# Interface mutations in an antibody Fv against a DUF5069 domain-containing protein

The site on this DUF5069 domain-containing protein from Planctomycetota posed a problem of mixed chemistry. Its loops and helices placed small hydrophobic patches among serines and charges of both signs, so a binder had to cover nonpolar surface while accommodating polar groups normally exposed to water. All structures and binding outcomes described here were predicted by a model, not measured.

Target sequence: MPRRQLRERFEALARTWRNECRFSSSMTEIAMHPAYQQIIGMGRDAVEFLLQELDRQPDHWFWALCAITGEDPVPPEDKGDLAAMAKVWLHWGKEHHYV

Starting Fv: VH: EVQLVESGGGLVQPGGSLRLSCAASGFTISDSFIHWVRQSPGKGLEWVARINPENNVKRYADSVKGRFTISADTSKNTAYLQMNSLRAEDTAIYYCSRADFSLKGQLAYWGQGTLVTVSS VL: DIQMTQSPILLSASVGDRVTITCRASQDVSSFLAWYQQRTNGSPRLLIYSATNLASGVPSRFSGSRSGTDFTLTISSLQPEDEADYYCQQSNSLPWTFGAGTKVEIK

Co-folded model of the target and the binder:
């Protein structure tokens, strides 16, 4: 699938997820949403898009990144801190040549 | 209904100690970050401390580090701020506040505040 | 520490006026910017989170915008109950820091 079509699919799924999970207070609920699961299902094709979106408008993308990559670079002192976790993953993205 | 009620403020001499309490209801304190924020005429609103009750990680403003200790007692659903070696510049209204996951970790819930006056 | 510079310090306006308050961060804070309202003798109340999103129960006359490190809170039609102090606050980096505040008065 061309990268532009992959980006368009990612953006549509992310928009749907944001609109339908806007007031959710549970990480389990937001991660089990069909749109979120379909983003995970894009596999490594979504990693660059997730990181770009995390940079553009930080949000709860960390479960998807962990599920796709099999990695968890966030240290204990930063867990639950959205701003700190976003910085950790963006640094990881640079080190692994996704951004 | 989520509520936070601060208590334990009062008048204390420089070098003294106070323990502030933040009694929570309508949620379990282990479910979210708890913060202390203070407000004074001279410095306005100033973030003081944060605890992650899930893993007990604590963070402090430099101005209070080494003198203040934030803690939580899940059995009492209450957070605390132990304040030692108090100084005149610690005079403020102290608020406890709860972060809200759905609001991207912002401070959606605030108590009424408790006044701490440090004066000789 | 990230300094938050808020202007104006005092704003006097009539009911129905469009009111604009600005806040500038001394360095990038991404979209980690919140606006609070504090009425006399009250506690801070969250109005806007993530620079542009309305918190639950906040009237739609309130809006937030971002241009780089410049942030704006707008009240589209000022109401008597909007007389209060308003604060911006960054949550990009600890320590979290607040603007000095803007007092909004009804004339």
């Amino acid at each position: 699938m061309p990268r532009r079509q992959l980006r368009e699919r990612f953006e549509a799924l992310a928009r749907t997820w944001r609109n339908e999970c806007r007031f959710s207070s549970s990480m389990t609920e937001i991660a089990m949403h069909p749109a979120y699961q379909q983003i995970i299902g894009m596999g490594r094709d979504a990693v660059e898009f997730l990181l770009q979106e995390l940079d553009r408008q930080p949000d709860h993308w960390f479960w998807a990144l962990c599920a796709i990559t099999g990695e968890d670079p966030v240290p204990p002192e930063d867990k639950g801190d959205l701003a700190a976790m976003a910085k950790v993953w963006l640094h990881w993205g640079k080190e692994h040549h996704y951004v | 209904e989520v509520q936070l009620v601060e208590s334990g403020g009062g008048l204390v001499q420089p070098g003294g100690s106070l323990r502030l309490s933040c009694a929570a209801s309508g949620f379990t304190i282990s479910d979210s970050f708890i913060h202390w924020v203070r407000q004074s005429p001279g410095k306005g609103l100033e973030w003081v401390a944060r605890i992650n009750p899930e893993n007990n990680v604590k963070r402090y403003a430099d101005s209070v580090k080494g003198r203040f200790t934030i803690s939580a007692d899940t059995s009492k659903n209450t957070a605390y701020l132990q304040m030692n070696s108090l100084r005149a510049e610690d005079t403020a209204i102290y608020y406890c506040s709860r972060a809200d996951f759905s609001l991207k970790g912002q401070l959606a819930y605030w108590g009424q505040g408790t006044l701490v006056t440090v004066s000789s | 520490d990230i300094q938050m510079t808020q202007s104006p310090i005092l704003l006097s306006a009539s009911v129905g006026d469009r009111v604009t308050i600005t806040c500038r961060a001394s360095q990038d804070v991404s979209s980690f910017l919140a606006w609070y309202q504090q009425r006399t003798n009250g506690s801070p109340r969250l109005l806007i989170y993530s620079a542009t999103n309305l918190a639950s129960g906040v009237p739609s006359r309130f809006s937030g915008s971002r241009s780089g490190t410049d942030f704006t809170l707008t009240i589209s039609s000022l109401q008597p109950e909007d007389e209060a102090d308003y604060y911006c606050q960054q949550s990009n980096s600890l320590p979290w820091t607040f603007g000095a505040g803007t007092k909004v008065e009804i004339k």

Binder residues carry the prefix HC (heavy chain) or LC (light chain), and unprefixed residues belong to the target. Numbering runs sequentially along each chain.

In the starting design, HC Phe101 of CDR-H3 lay against Ser25, Ser26, Met27, Ile30 and His60, and its backbone hydrogen-bonded to His60. HC Arg50 and HC Lys104 formed salt bridges with Asp81 and Asp59, respectively. Each trial was built on and compared with the template, meaning the best design up to that point.

## Trial 1: isoleucine in place of LC Phe32, arginine in place of LC Asn92, alanine in place of LC Ser93

This variant was expected to be a much weaker binder. In the template, LC Phe32 of CDR-L1 covered Pro58, Leu82 and Ala83, while both CDR-L3 residues hydrogen-bonded to Lys87. The variant could not be placed reliably, so reduced packing and repulsion between arginine and Lys87 were only possible explanations.

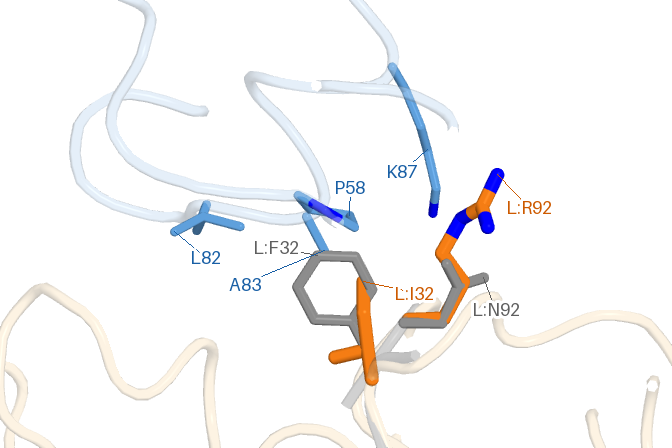
Isoleucine at LC 32 and arginine at LC 92 are overlaid on the template's pose near Pro58, Leu82, Ala83 and Lys87, with old side chains gray, new ones orange and target residues blue. In every panel, a dashed line is a polar contact in that particular model; the text follows the consensus of the predictions, so the two can differ.

## Trial 2: glycine in place of HC Arg50, asparagine in place of HC Ser102 and LC Ser91, glycine in place of LC Ser93

Far weaker binding was predicted, with no dependable structure. Glycine could not reproduce the CDR-H2 salt bridge to Asp81 or the side-chain hydrogen bond to Lys87. The asparagines replaced serines that had rested against Phe23 and grazed Ala83.

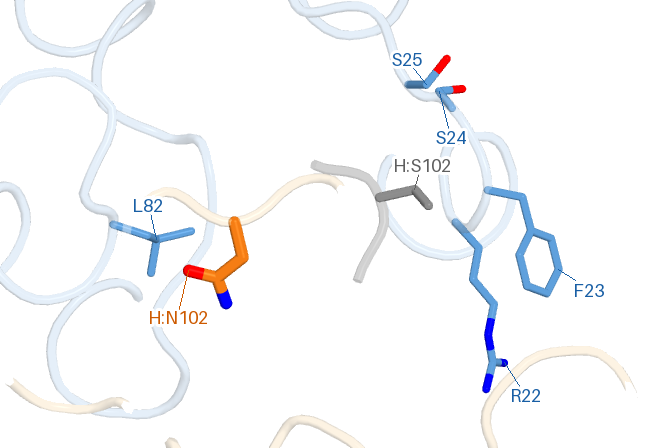
Asparagine at HC 102 is superimposed on the template's pose near Phe23, Ser24 and Ser25.

## Trial 3: arginine in place of HC Phe101, phenylalanine in place of HC Ser102, valine in place of LC Ser30

These mutations were expected to give a much weaker binder. HC Arg101 kept the backbone bond to His60 but packed only against Met27, suggesting that a charged side chain substituted poorly for the ring. HC Phe102 met Ser24, Ser25 and Ile30 instead of Phe23. LC Val30 settled against Pro58, while HC Asn52 lost its hydrogen bond to the Lys79 backbone.

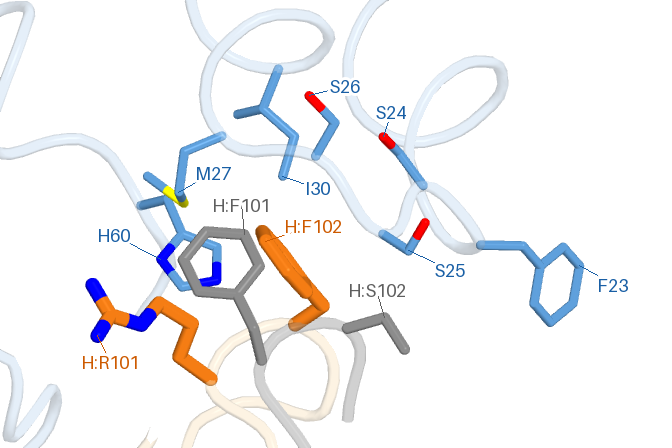
Arginine at HC 101 and phenylalanine at HC 102 appear with Phe23, Met27, Ile30 and His60.

## Trial 4: leucine in place of HC Phe101, glycine in place of HC Ser102, tryptophan in place of LC Phe32, arginine in place of LC Ser93

The prediction was for a far weaker binder, whose placement was uncertain. CDR-H3 lost its ring beside Met27 and probably became more flexible near Phe23. Added bulk over Pro58 and a positive charge near Lys87 may also have contributed.

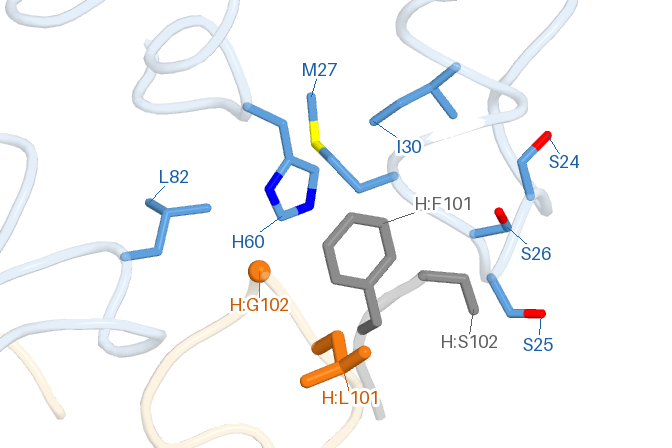
Leucine at HC 101 and glycine at HC 102 are overlaid on the template's pose near Met27, Ile30 and His60.

## Trial 5: asparagine in place of HC Phe33, serine in place of HC Arg50, tyrosine in place of HC Phe101

Expected binding fell steeply, and no reliable complex emerged. HC Phe33 of CDR-H1 had covered Gly80 and Asp81, so replacing it along with HC Arg50 removed both a ring and a countercharge from that aspartate. The effect of the tyrosine hydroxyl could not be separated from these losses.

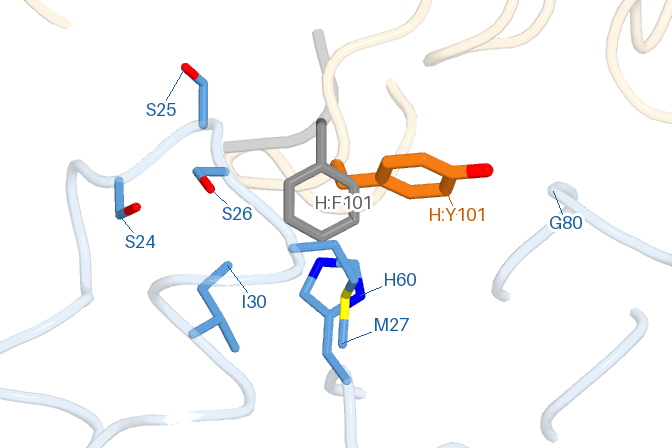
Tyrosine at HC 101 is shown with Ser25, Met27, Ile30 and His60.

## Trial 6: arginine in place of HC Lys104, proline in place of LC Tyr49, phenylalanine in place of LC Asn53, tryptophan in place of LC Asn92

This variant was expected to be a stronger binder. HC Arg104 preserved the Asp59 salt bridge and Leu82 contact, and also packed against Asp59 and hydrogen-bonded to the Arg22 backbone, as suits a broad guanidinium group with several donors. In CDR-L2, LC Phe53 lay against Arg22 and Phe23, where asparagine had only brushed Arg22. LC Trp92 retained the backbone bond to Lys87 and added packing with Ala83 and Lys87.

The framework proline gave up a marginal Arg22 contact, and HC Asn52 lost its bond to Lys79. Rings lying against the long arginine and lysine side chains plausibly helped to outweigh these losses, although no mutation was isolated. All four were carried forward in the new template.

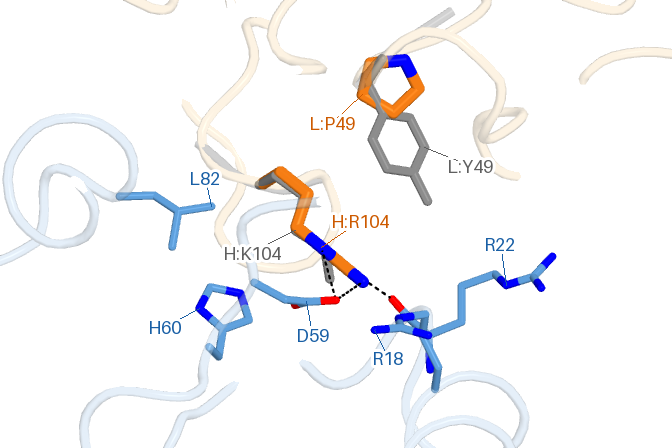
Arginine at HC 104 and proline at LC 49 appear with Arg22, Asp59 and Leu82.

## Trial 7: threonine in place of HC Ser102, tryptophan in place of LC Phe32, phenylalanine in place of LC Ser93

Relative to the new template, a much weaker binder was expected. The mutations enlarged side chains facing Phe23, the Pro58 patch and Lys87, respectively. Crowding was conceivable, but the modelled complex was too uncertain to show it.

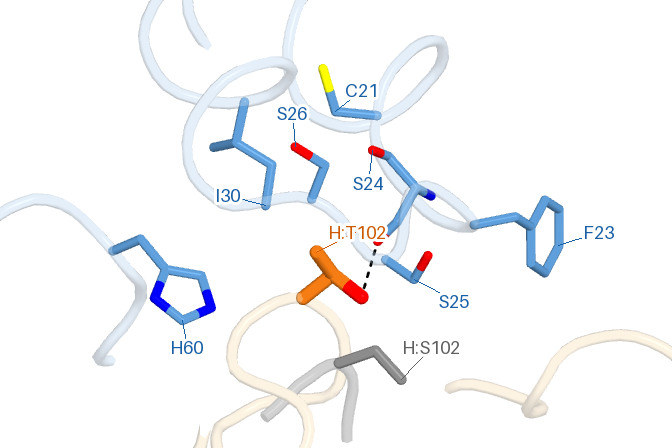
Threonine at HC 102 is drawn with Phe23, Ser24, Ser25 and His60.

## Trial 8: leucine in place of HC Ser102, asparagine in place of LC Phe53, alanine in place of LC Trp92

This combination was predicted to bind far more weakly. LC Asn53 made no lasting contact where the ring had covered Arg22 and Phe23. LC Ala92 kept only the backbone bond to Lys87, and LC Ser93 lost its own bond there. HC Leu102 met Ser25, Ser26 and Met27 instead of Phe23, while HC Phe101 exchanged Ser25 and Ile30 for Gly80 and Leu82. The leucine apparently competed with its neighbour for the same surface.

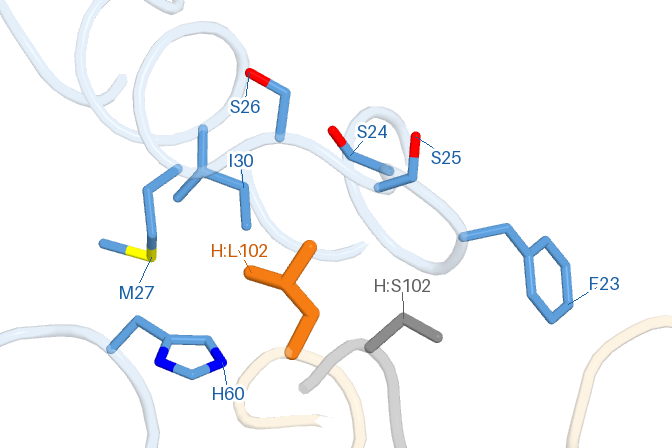
Leucine at HC 102 is shown with Phe23, Ser25, Ser26 and Met27.

## Trial 9: glutamate in place of HC Val57, leucine in place of HC Phe101, glutamate in place of HC Arg104

A far weaker binder was expected, and the Fv shifted on the target. Where valine in CDR-H2 had packed against Glu77, HC Glu57 brought like charges together. HC Glu104 kept Leu82 but lost Asp59 and Arg22, and HC Leu101 found no stable partner. HC Arg50 traded its salt bridge for bonds to the Glu77 and Lys79 backbones. Both glutamates probably suited their acidic surroundings poorly.

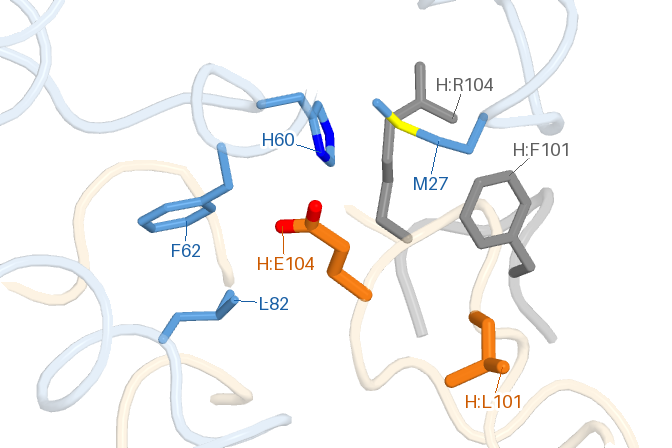
Glutamate at HC 104 and leucine at HC 101 appear with Met27, His60 and Leu82, with the template overlaid on the new pose.

## Trial 10: tyrosine in place of HC Arg50, aspartate in place of HC Ser102, proline in place of HC Leu103, leucine in place of LC Phe32

Predicted binding dropped sharply, and the new contacts could not be established. The mutations removed the charge paired with Asp81, altered both CDR-H3 residues touching Phe23, and took the ring off Pro58 and Leu82. Proline may also have distorted the loop.

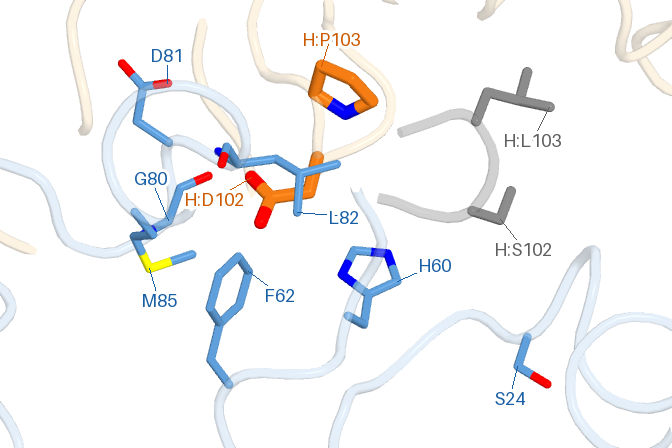
Aspartate at HC 102 and proline at HC 103 are superimposed on the template's pose near Ser24, His60 and Leu82.

## Trial 11: serine in place of HC Phe101, alanine in place of HC Arg104, tyrosine in place of LC Trp92

The resulting Fv was expected to be a much weaker binder. HC Ser101 retained only the backbone bond to His60, and HC Ala104 lost the salt bridge and scarcely reached Leu82. LC Tyr92 held Lys87 but not Ala83. The surviving backbone bonds apparently could not compensate for the smaller side chains.

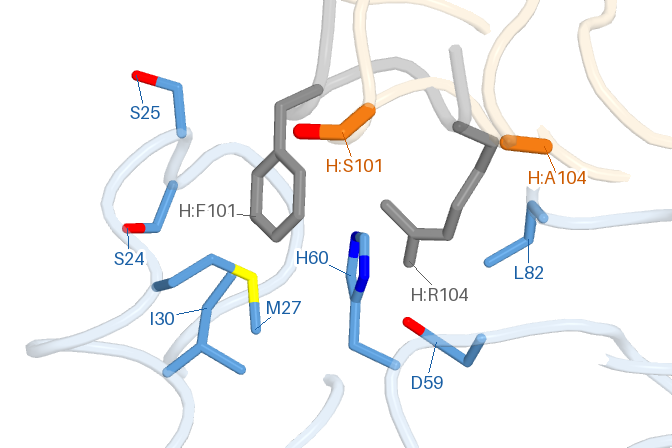
Serine at HC 101 and alanine at HC 104 are drawn with Met27, Asp59, His60 and Leu82.

## Trial 12: histidine in place of HC Arg104, methionine in place of LC Phe32, phenylalanine in place of LC Ser93

These mutations were expected to give a stronger binder. HC His104 packed against Gln57, Asp59 and Leu82, without the former salt bridge or Arg22 bond. LC Met32 kept Pro58 and Leu82 but released Ala83, and LC Phe93 replaced a hydrogen bond to Lys87 with packing. Nearby, LC Ser31 gained contact with Gln57, and LC Trp92 with Pro58.

Flexible methionine may have let its neighbours settle closer, with better fit offsetting the lost polar bonds. LC Phe93 had also appeared in trial 7, so it did not ensure a gain by itself. All three mutations entered the template.

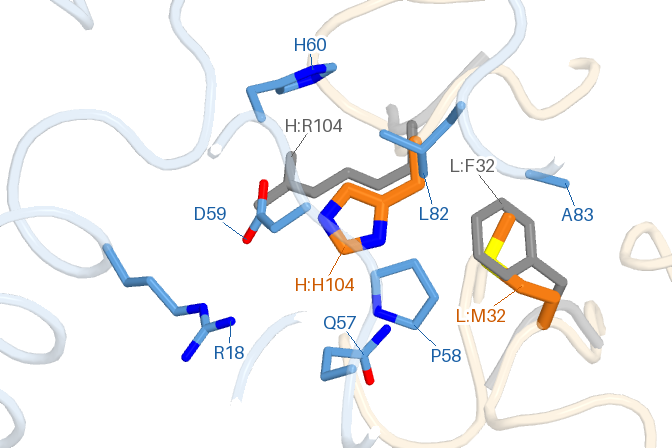
Histidine at HC 104 and methionine at LC 32 appear with Gln57, Pro58, Asp59 and Leu82.

## Trial 13: asparagine in place of HC Arg59, leucine in place of HC Phe101, glycine in place of LC Ser30, leucine in place of LC Met32

Much weaker binding was predicted, without a trustworthy structure. HC Arg59 had only skimmed Glu77 and Asp78, whereas LC Ser30 had hydrogen-bonded to the Asp55 backbone in this template. Branched leucine may have matched neither the flat ring beside Met27 nor the pliable methionine beside Pro58.

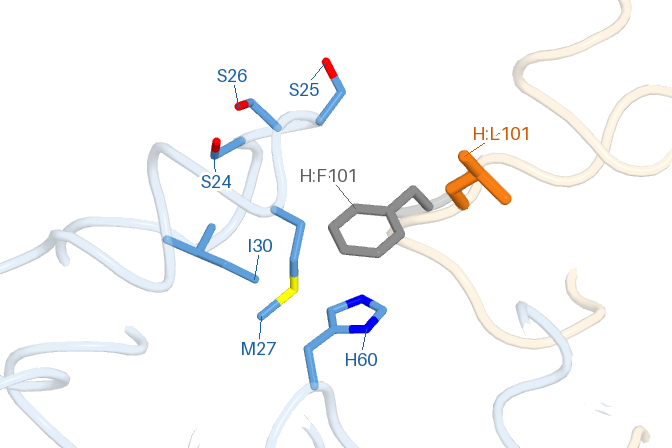
Leucine at HC 101 is overlaid on the template's pose near Met27, Ile30 and His60.

## Trial 14: lysine in place of HC Arg50, serine in place of HC Phe101, tryptophan in place of LC Met32 and LC Ala55

This design was expected to be a far weaker binder, and its orientation remained unresolved. Lysine preserved the charge that had faced Asp81, but serine presumably forfeited packing, as in trial 11. The tryptophans added bulk at positions facing Pro58 and Phe23.

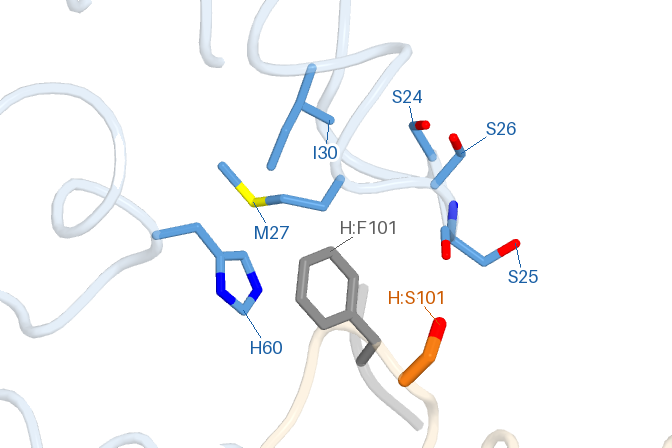
Serine at HC 101 is superimposed on the template's pose near Ser25, Met27 and Ile30.

## Trial 15: glutamate in place of HC Phe101, isoleucine in place of LC Phe53, tyrosine in place of LC Ser56

A much weaker binder was again expected, with no credible placement. Burying a carboxylate beside Met27 and Ile30 would probably have been costly. The CDR-L2 mutations also changed residues that had rested against Arg22 and Phe23.

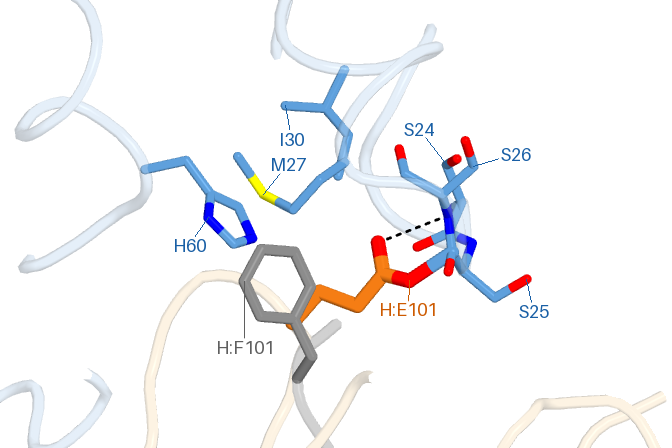
Glutamate at HC 101 is shown with Met27, Ile30 and His60.

## Trial 16: leucine in place of HC Ser102, glycine in place of LC Ser30, threonine in place of LC Phe53, aspartate in place of LC Ser56

Expected binding lay far below the template's, and the geometry was uncertain. Leucine may have crowded HC Phe101, as trial 8 suggested. The light chain also lost its hydroxyl near Asp55 and its ring on Arg22, and acquired a charge near Phe23.

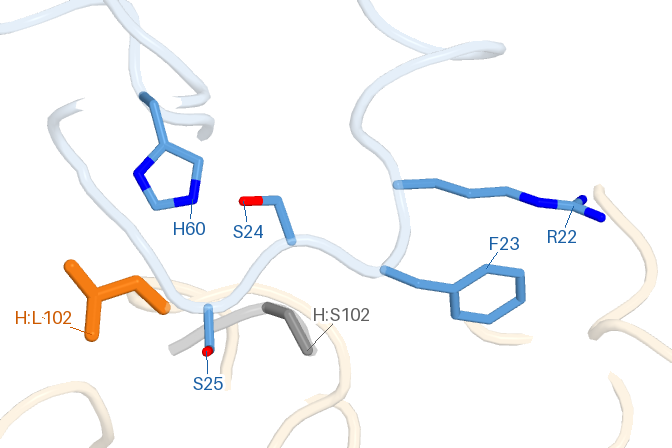
Leucine at HC 102 is drawn with Arg22, Phe23, Ser25 and His60.

## Trial 17: leucine in place of HC Phe101, glycine in place of LC Ser30 and LC Ser56, histidine in place of LC Phe53

The variant was expected to be a much weaker binder, and it adopted a different pose. LC His53 left Arg22 for Phe23, Ser24 and Ser25, hydrogen-bonding to the Phe23 backbone. HC Leu101 and LC Gly56 had no consistent contacts, and LC Gly30 merely grazed Pro58. The histidine's gains apparently did not offset the loss of the CDR-H3 anchor and the serine contacts.

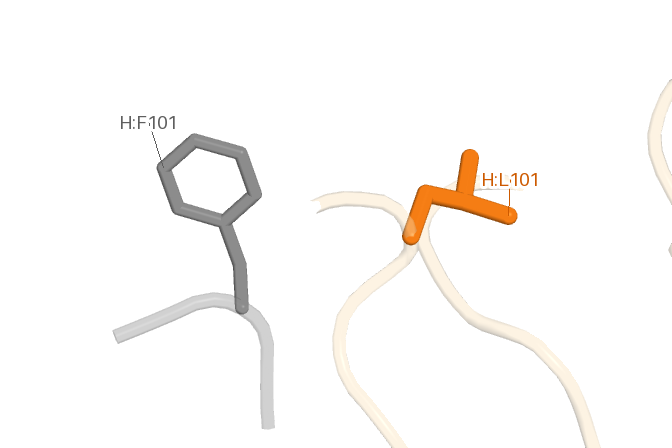
Leucine at HC 101 is shown with the template overlaid on the new pose and no target residue close enough to draw.

## Trial 18: phenylalanine in place of HC Asn55, asparagine in place of LC Ser31, glutamate in place of LC Phe53

The prediction was for a far weaker binder, with no well-defined complex. HC Asn55 had lightly touched Pro76, while LC Ser31 had bonded to the Arg56 backbone and packed against Gln57. Glutamate could in principle have paired with Arg22 in place of the ring, but the contacts did not reveal the cause of the decline.

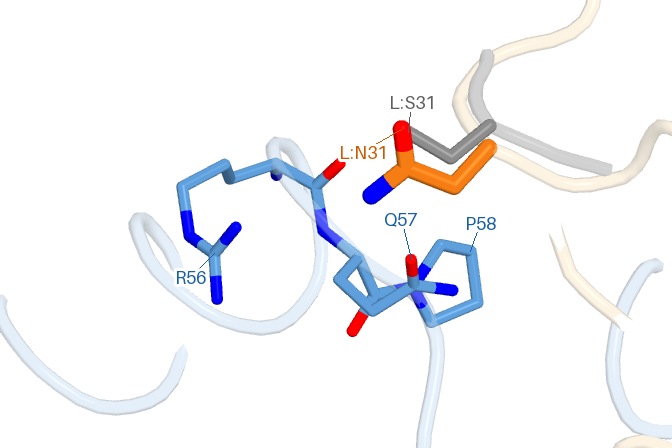
Asparagine at LC 31 is overlaid on the template's pose near Arg56, Gln57 and Pro58.

## The final design and what the predictions favored

The best design was that of trial 12, which was expected to be a much stronger binder than the starting Fv and had a confidently modelled interface. It carried HC His104, LC Met32, LC Pro49, LC Phe53, LC Trp92 and LC Phe93.

Final Fv: VH: EVQLVESGGGLVQPGGSLRLSCAASGFTISDSFIHWVRQSPGKGLEWVARINPENNVKRYADSVKGRFTISADTSKNTAYLQMNSLRAEDTAIYYCSRADFSLHGQLAYWGQGTLVTVSS VL: DIQMTQSPILLSASVGDRVTITCRASQDVSSMLAWYQQRTNGSPRLLIPSATFLASGVPSRFSGSRSGTDFTLTISSLQPEDEADYYCQQSWFLPWTFGAGTKVEIK

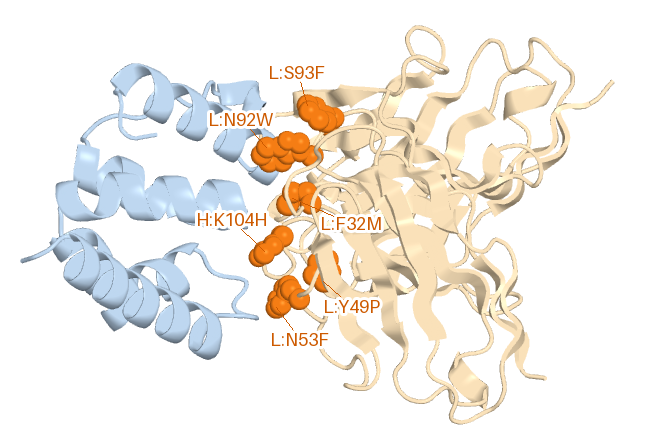
The final complex is shown with the target pale blue, the binder pale orange and side chains differing from the start as orange spheres.

Because mutations always came in groups, preferences at single positions remained inferences. The predictions favored a heavy-chain core of phenylalanine at HC 101 against Met27, Ile30 and His60, small serine at HC 102 beside Phe23, and HC Phe33 with HC Arg50 at Asp81. At HC 104 they favored a side chain reaching Asp59 and Leu82, with or without a salt bridge. In the light chain they favored aromatic rings at LC 53 against Arg22 and at LC 92 and LC 93 against Lys87, methionine at LC 32 over Pro58 and Leu82, and serines at LC 30 and LC 31 bonding to the target backbone.

They disfavored combinations that replaced HC Phe101, HC Ser102 or HC Arg50, put tryptophan or a branched aliphatic residue at LC 32, stripped the rings from LC 53 and LC 92, or brought acidic side chains toward Asp59 and Glu77.